Redesigning an antibody Fv against a DNA-binding response regulator

The binder covers a mostly helical surface on a DNA-binding response regulator from Actinomycetota, where leucines and alanines lie among charged side chains. Every structure and every effect on binding described here is predicted by computation, not measured.

Target sequence: MTRVVAFVPDLMDRSRLMGTPGLELADRLEDLQAAATGAQLVLIDLSRPGALEVVPSLAPTPVIGFASHVDRDLLAAARRAGCARAVPRSTVLARRDGLERLLDDQSEDGPA

Starting Fv: VH: QVQLVQSGAEVKKPGASVKVSCKASGYIGDNFFPHWVRQAPGQGLEWIGEFIPKFNLKNYNEKFKSKATMTVDTSTNTAYMELSSLRSEDTAVYYCASDRNPSSDDLESYWGQGTLVTVSS VL: DIQMTQSPSSLSASVGDRVTITCSASSSAELYYWYQQKPGKAPKLLIYDASKLQSGVPSRFSGSGSGTDYTFTISSLQPEDIATYYCQQFSNLTFTFGQGTKVEIK

The predicted pose of the binder on its target:
């Protein structure tokens, strides 16, 4: 089973992700590193204060970060922080039952 | 127009500390993301680290993690690098640099003029 | 840490010659750059994203490669191209420079 740990505090986004096999929701950002132990993937809402700052501490676990598609600086900086992918929020929600497959998509996420 | 202007040359004794500054014009708010690079006389380039103050993100080359401390004053867009416990092998030209254009999403490379730090007894 | 091997360490060539410099790394790159540095000057970016020329850089400069192996070419060496050239890679949250290649005219 692919174990995904997710920090997604938005209630509507959480609702859309609930029931995804292997997905665990972390309630607080400071709990994410410990919750991610042994995870195959971390999903993180980068729009939240302090979220990007945590990403380096999650290595070597692959991280998919998401934000609004208009937050170009944030999505670009996510790659510099160590995200394997940095994608629009809609991309995550559209592919929620196959999140690990986003790691295989090599489309450009935007440089810093 | 982007310009990175560094502080002047320093001469230090072993064991001392030094703080090099890099004033960046052309950046607004917290959008100056400096890199620090050094070059010992006759040697190649070594990357020390980068600081992204907008997101409070610092990446250090492991070699320099206990030697260098990077900060940025975002009100003046002045980057600082402090080197501690200086030894003779720390003698080098220290550069600040940026790889981002403050006016667009395009990658652009800007470098300061370099600061010579000489460590001698 | 990432090991970067840049070859050759120095070369001499005639004006008009094709010059090729290679870089190999122990880990695959996420970002890749080539720099030119003249004595007493800061490095100047020539190529980013492995193959894209920076604005104002002459077309005789080119780069290629992917993964761990990258190549930099000067198609027709000019006297003003005397410099040391460096590759630079970003991987594992770290930027790493190659050792440099000193290019001279014979």
């Amino acid at each position: 089973m692919t174990r995904v740990v997710a920090f997604v505090p938005d209630l509507m986004d959480r609702s859309r992700l609930m029931g995804t096999p292997g997905l665990e929701l972390a309630d607080r950002l400071e709990d994410l590193q410990a919750a991610a132990t042994g995870a195959q993937l971390v999903l993180i809402d980068l729009s939240r204060p302090g979220a990007l700052e945590v990403v380096p501490s999650l290595a070597p676990t692959p991280v998919i970060g998401f934000a609004s598609h208009v937050d170009r600086d944030l999505l670009a900086a996510a790659r510099r922080a160590g995200c394997a992918r940095a994608v629009p929020r809609s991309t995550v929600l559209a592919r929620r039952d196959g999140l690990e497959r986003l790691l295989d998509d090599q489309s450009e996420d935007g440089p810093a | 127009q982007v310009q990175l202007v560094q502080s002047g040359a320093e001469v230090k004794k072993p064991g001392a500390s030094v703080k090099v500054s890099c004033k960046a014009s052309g950046y607004i708010g917290d959008n100056f993301f400096p890199h620090w690079v050094r070059q010992a006389p006759g040697q190649g380039l070594e990357w020390i680290g980068e600081f992204i103050p907008k997101f409070n993100l610092k990446n250090y080359n492991e070699k320099f993690k206990s030697k260098a401390t990077m900060t940025v004053d975002t009100s003046t867009n002045t980057a600082y690098m402090e080197l501690s416990s200086l030894r003779s092998e720390d003698t080098a030209v220290y550069y600040c640099a940026s790889d981002r254009n403050p006016s667009s999403d395009d990658l652009e490379s800007y470098w300061g003029q370099g600061t010579l730090v000489t460590v001698s007894s | 840490d990432i090991q970067m091997t840049q070859s050759p360490s120095s070369l001499s060539a005639s004006v008009g010659d094709r010059v090729t410099i290679t870089c190999s790394a122990s880990s695959s790159a996420e970002l890749y750059y080539w720099y030119q540095q003249k004595p007493g000057k800061a490095p100047k970016l020539l190529i980013y994203d492995a193959s894209k020329l920076q604005s104002g850089v002459p077309s005789r400069f080119s780069g290629s490669g992917s993964g761990t192996d990258y190549t930099f070419t000067i198609s027709s060496l000019q006297p003003e191209d005397i410099a040391t050239y460096y590759c630079q890679q970003f991987s594992n949250l770290t930027f790493t420079f190659g050792q440099g290649t000193k290019v001279e005219i014979k």

Binder residues carry the prefix H: (heavy chain) or L: (light chain), and unprefixed residues belong to the target. Numbering is sequential along each chain.

At the start, H:Glu50 and H:Asp99 form salt bridges with Arg80, while H:Ile52, L:Phe90 and L:Phe95 lie against it. H:Phe55 and H:Leu57 cover nearby nonpolar residues. Each round modifies the incumbent, the best design so far.

Round 1. Is H:S103P tolerated without loss of affinity?

Result: Yes, predicted affinity is about unchanged. The serine in CDR-H3 has no steady target contact, and proline only grazes Arg72. Neighboring H:Ser104 gains a backbone hydrogen bond to Arg72, without evident benefit. The starting design remains the incumbent.

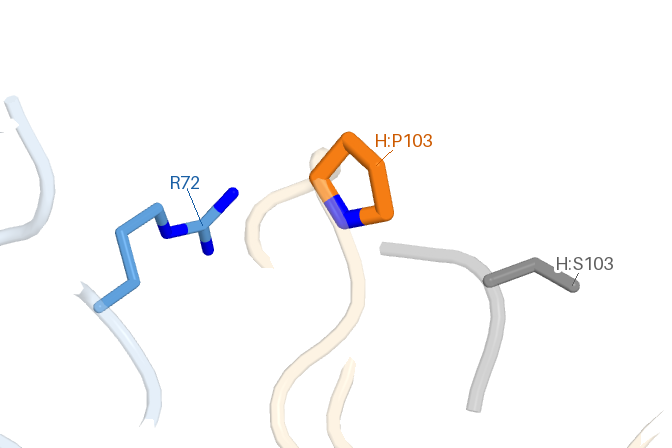
H:S103P near Arg72, with the old binder laid onto the new pose, the old side chain gray, the new one orange and the target blue. These views use one predicted model apiece and draw its polar contacts as dashes; the text goes by what most predictions agree on, which may be fewer bonds.

Round 2. How would binding shift if the binder took on H:D99E and L:L93G?

Result: It would likely weaken, so neither is kept. H:Asp99 in CDR-H3 pairs with Arg80, and L:Leu93 in CDR-L3 rests on Pro56 and Ala81. Glutamate keeps the charge at greater length, while glycine removes a nonpolar side chain. The variant cannot be placed reliably, and neither substitution can be blamed alone.

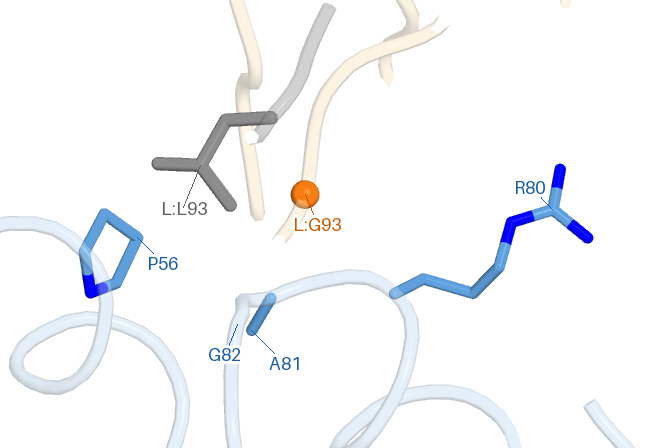
L:L93G beside Pro56, Arg80 and Ala81.

Round 3. Is the variant with H:I52V, H:L57V and H:D99Y worse at binding than the incumbent?

Result: Yes, it is predicted to be worse and is dropped. In CDR-H2, H:Ile52 touches Arg80, and H:Leu57 touches Pro56 and Ala81. Valines shorten both, and tyrosine removes a charge paired with Arg80. Any of these could matter, but the new contacts are uncertain.

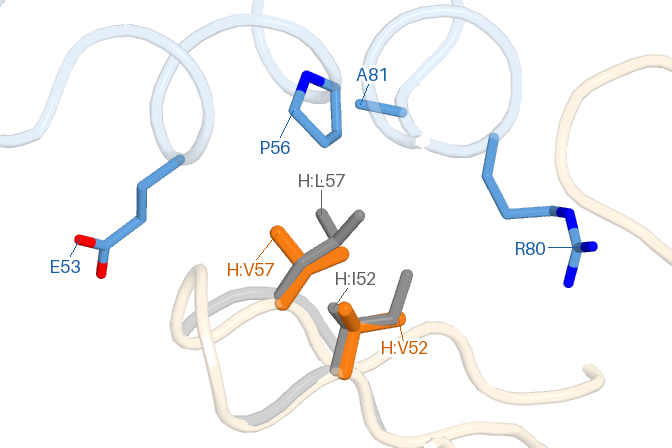
H:L57V and H:I52V laid onto the earlier pose, near Pro56, Arg80 and Ala81.

Round 4. Is the combination of H:L57R, H:D105N and L:L93I a gain, a loss or neutral for binding?

Result: A computed loss, and the incumbent stays. Both leucines contact Pro56 and Ala81, while H:Asp105 in CDR-H3 forms a salt bridge with Arg72. No dependable pose emerges, though adding charge at a nonpolar patch and neutralizing a salt bridge partner are both plausible costs.

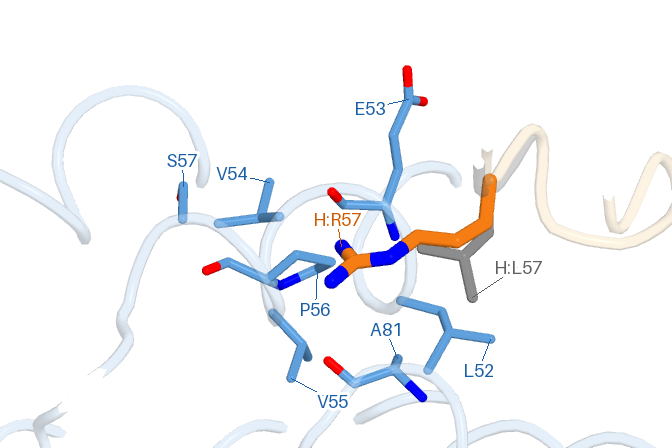
H:L57R laid onto the earlier pose, near Leu52, Glu53, Pro56 and Ala81.

Round 5. Briefly, what does H:L57E do to binding?

Result: It impairs predicted binding and is discarded. Where the glutamate settles is unclear, but a carboxylate is probably a poor replacement for leucine against nonpolar Pro56 and Ala81.

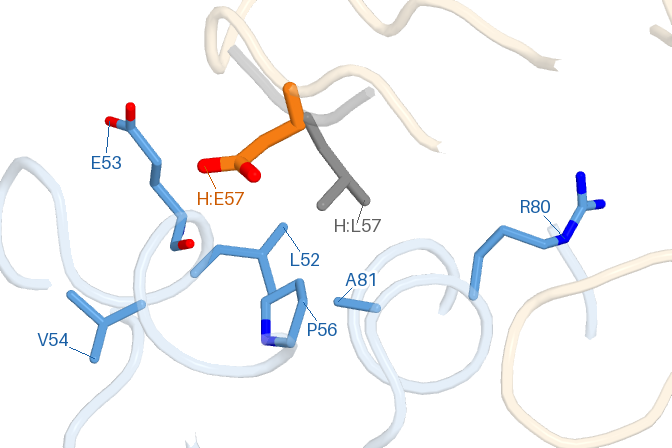
H:L57E laid onto the earlier pose, near Glu53, Pro56 and Ala81.

Round 6. What do H:R100Q, L:D49R and L:F90L do to the interaction with the target?

Result: They loosen the modelled interaction and are not kept. H:Arg100 in CDR-H3 pairs with Asp73, L:Phe90 in CDR-L3 lies against Arg80, and L:Asp49 in CDR-L2 has no steady contact. Losing the charge pair or the aromatic ring may hurt, but without a trustworthy pose the cause stays open.

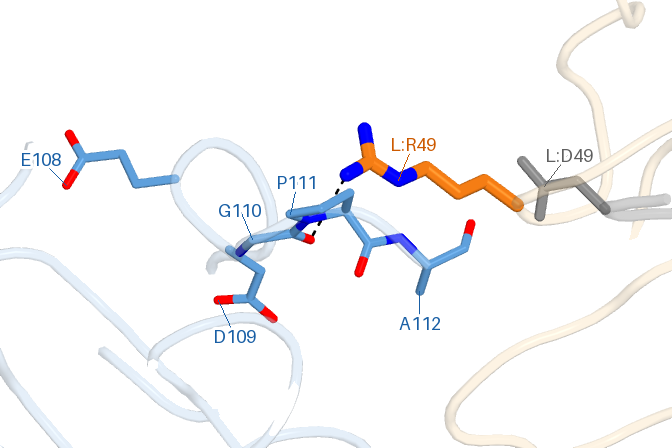
L:D49R beside the target stretch from Glu108 to Ala112.

Round 7. Are H:N101H, H:S103P and L:E30Q tolerated without loss of affinity?

Result: Yes, and predicted affinity even improves, so all three enter the incumbent. H:Asn101 in CDR-H3 has no steady contact, whereas histidine nestles against Arg72, Asp73 and Ala76 and makes hydrogen bonds to Asp73, including through the backbone. H:Pro103 again grazes Arg72, and in CDR-L1 glutamine brushes Arg79 as lightly as glutamate does. Elsewhere, H:Phe33 gains contact with Asp73 and L:Leu93 leaves Pro56.

A ring that both packs and donates hydrogen bonds plausibly suits this partly acidic spot. Still, only the proline has been tried alone, so the gain belongs to the set.

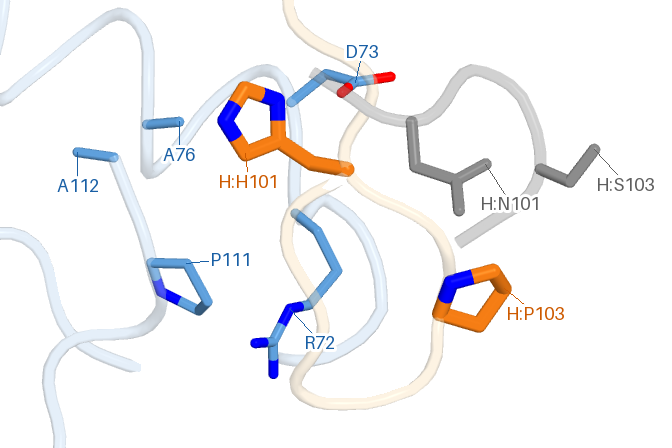
H:N101H and H:S103P near Arg72, Asp73 and Ala76, with the old binder laid onto the new pose.

Round 8. How would binding shift with H:F33L?

Result: It is predicted to weaken sharply, so phenylalanine stays. This CDR-H1 ring lies against Asp73. The variant has no reliable pose, but the smaller, branched leucine may be unable to replace a broad, flat surface.

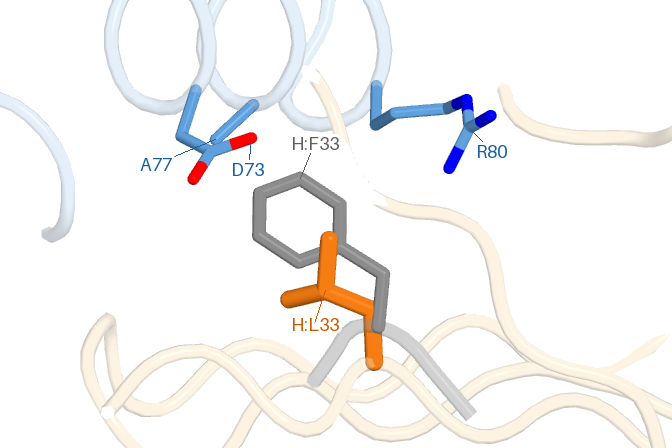
H:F33L beside Asp73, Ala77 and Arg80.

Round 9. Is the H:N31T variant worse at binding than the incumbent?

Result: No, the two are predicted to be comparable, and the incumbent stands. At this CDR-H1 position, asparagine and threonine each touch Asp73 and form a hydrogen bond with it, so either small polar side chain seems to serve.

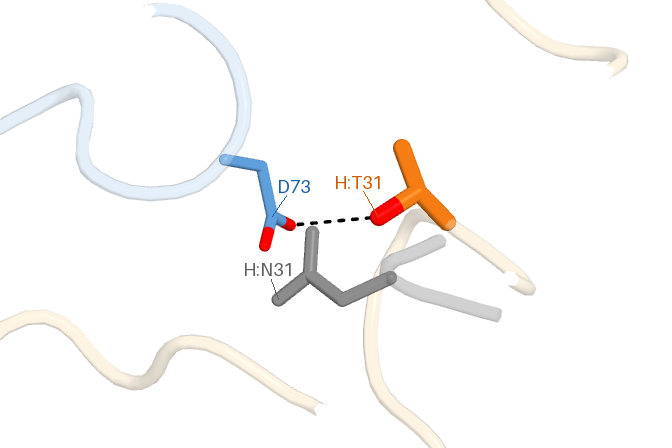
H:N31T beside Asp73.

Round 10. Does H:L57T count as a gain, a loss or neutral for binding?

Result: A large predicted loss, so leucine is retained. H:Leu57 now rests on Ala81, while the threonine's contacts cannot be established. Being shorter and more polar, threonine probably covers this patch poorly.

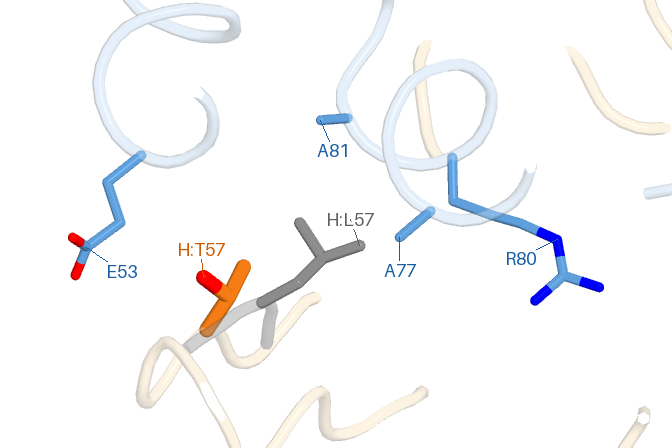
H:L57T laid onto the earlier pose, near Ala77, Arg80 and Ala81.

Round 11. In short, how does H:D106S affect binding?

Result: It has no notable computed effect and is not adopted. The CDR-H3 aspartate only skims Arg72, and serine skims Pro111 instead, suggesting that this charge contributes little.

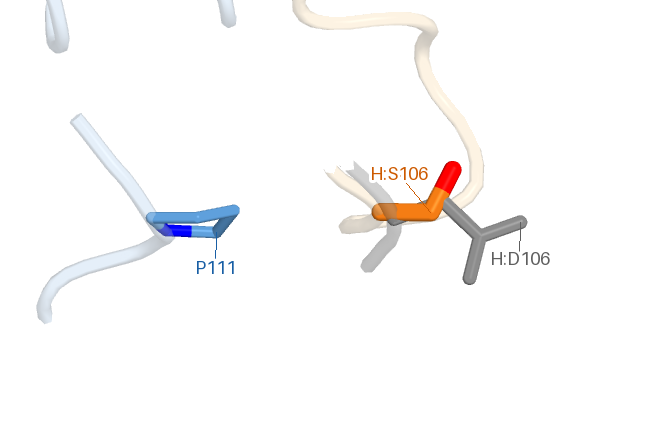
H:D106S beside Pro111.

Round 12. What happens to the interaction with H:F55L, H:P103K and H:D105N?

Result: It loosens greatly in the prediction, and the incumbent holds. H:Phe55 in CDR-H2 covers Leu52, Leu74 and Ala77, H:Pro103 grazes Arg72, and H:Asp105 pairs with that arginine. The variant, whose placement is uncertain, loses a ring and becomes more positive near Arg72. Either could be costly.

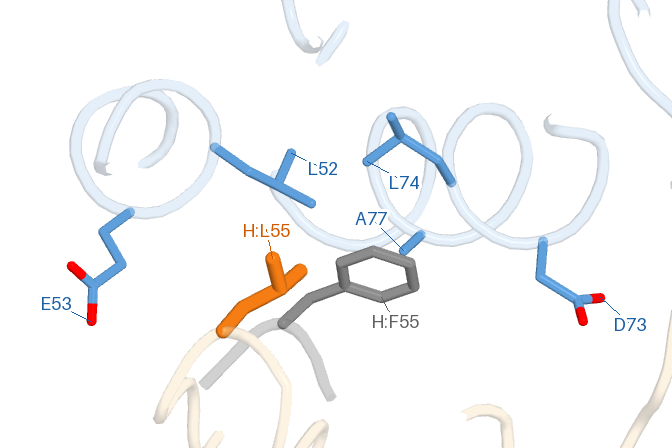
H:F55L beside Leu52, Leu74 and Ala77.

Round 13. Can the binder take H:F55Y without losing affinity?

Result: Yes, and modelled affinity rises, making this the incumbent. Tyrosine covers Leu52, Leu74 and Ala77 just as phenylalanine does, while H:Arg100 gains packing against Asp73 and H:Phe33 loses it. An aromatic ring appears to suit the patch, but the contacts do not explain why the hydroxyl helps.

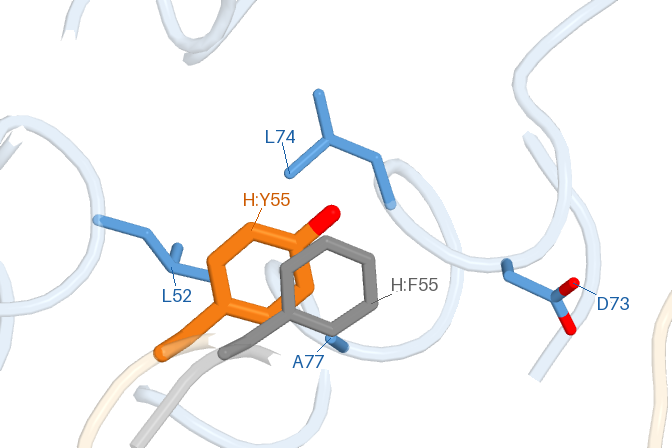
H:F55Y beside Leu52, Leu74 and Ala77.

Round 14. How would binding respond to H:L57T together with L:F90S?

Result: It is expected to weaken greatly, and both are dropped. H:Leu57 here touches Leu52, Pro56 and Ala81, and L:Phe90 flanks Arg80. No clear pose results, but small polar replacements probably sacrifice packing. Threonine alone is already costly in round 10, so the serine's share is unknown.

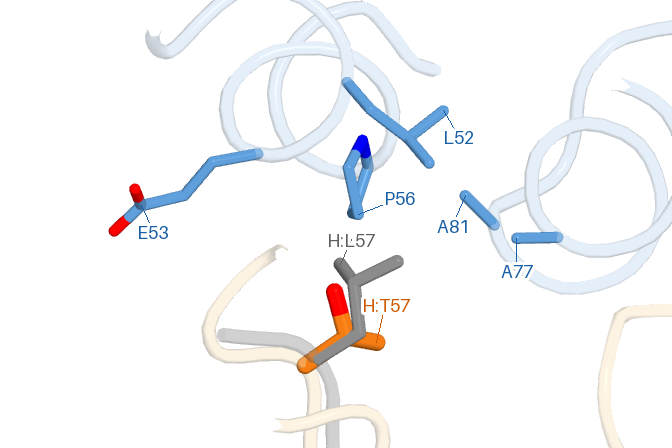
H:L57T laid onto the earlier pose, near Leu52, Pro56 and Ala81.

Round 15. Does the L:L31G variant bind worse than the incumbent?

Result: No, it is predicted to bind better and is carried forward. The CDR-L1 leucine lies against Ala112, which glycine scarcely reaches. Across the interface, H:Tyr55 gains contact with Glu53, H:Asn56 loses its packing and hydrogen bond there, and H:Leu57 trades Leu52 for Arg80. Removing the leucine may let the Fv settle differently, though no contact clearly accounts for the gain.

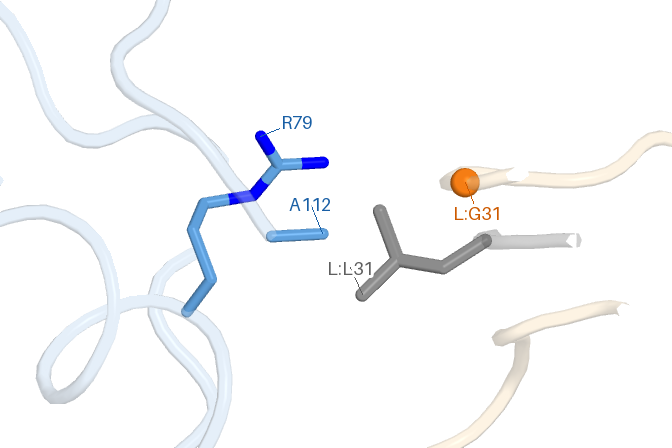
L:L31G beside Arg79 and Ala112.

Round 16. Is H:D99E with L:G31E a gain, a loss or neutral for binding?

Result: A predicted gain, and both join the incumbent. H:Asp99 by now has no steady contact, whereas the longer glutamate forms a salt bridge with Arg80. Where L:Gly31 only brushes Ala112, L:Glu31 lies along Arg79 and forms salt bridges with Arg79 and Arg80. Packing against Asp73 passes from H:Arg100 back to H:Phe33.

Better charge pairing is a likely reason, though neither substitution is isolated. H:D99E is also part of the losing pair in round 2, so a combination's outcome is no verdict on each member.

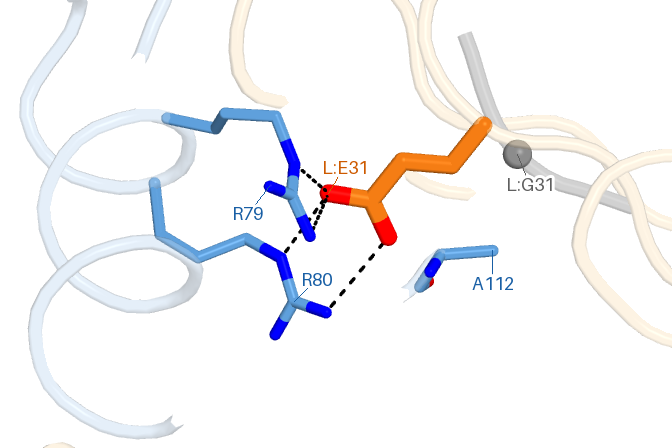
L:G31E beside Arg79, Arg80 and Ala112.

The best design overall comes from round 16 and is predicted to bind far better than the start. Relative to that start, it carries H:F55Y, H:D99E, H:N101H, H:S103P, L:E30Q and L:L31E.

Final Fv: VH: QVQLVQSGAEVKKPGASVKVSCKASGYIGDNFFPHWVRQAPGQGLEWIGEFIPKYNLKNYNEKFKSKATMTVDTSTNTAYMELSSLRSEDTAVYYCASERHPPSDDLESYWGQGTLVTVSS VL: DIQMTQSPSSLSASVGDRVTITCSASSSAQEYYWYQQKPGKAPKLLIYDASKLQSGVPSRFSGSGSGTDYTFTISSLQPEDIATYYCQQFSNLTFTFGQGTKVEIK

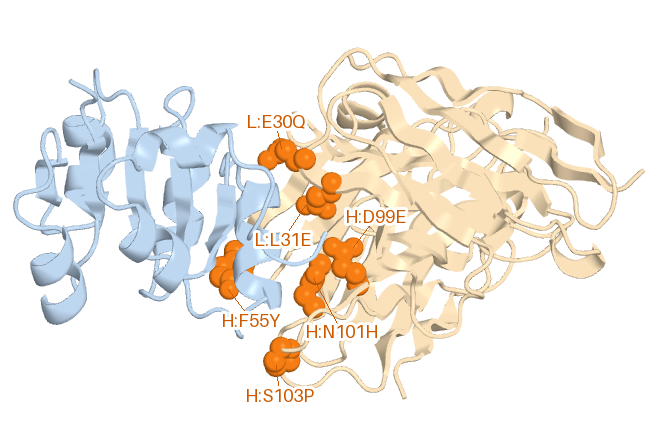
The final complex, with the target pale blue, the binder pale orange and side chains that differ from the start as orange spheres.

The predictions favor a binder that surrounds Arg80 with both charge and packing. H:Glu50, H:Glu99 and L:Glu31 supply carboxylates, the last also engaging Arg79. H:Ile52, H:Leu57, L:Phe90 and L:Phe95 supply nonpolar surface, and H:Asn59 forms a hydrogen bond to the Arg80 backbone.

They also favor aromatic rings at H:33, against Asp73, and at H:55, where tyrosine does best over Leu52, Leu74 and Ala77. Leucine is preferred at H:57, beside Ala81. The favored design has a hydrogen-bonding histidine at H:101 for Asp73 and an acid at H:105 for Arg72, although neither is tested alone. H:31 and H:106 each tolerate a small polar replacement.

The clearest things to avoid, by these predictions, are glutamate or threonine at H:57 and leucine at H:33. Removing the ring at H:55 or L:90, or the charge at H:105, also looks risky, though that evidence comes only from combined substitutions.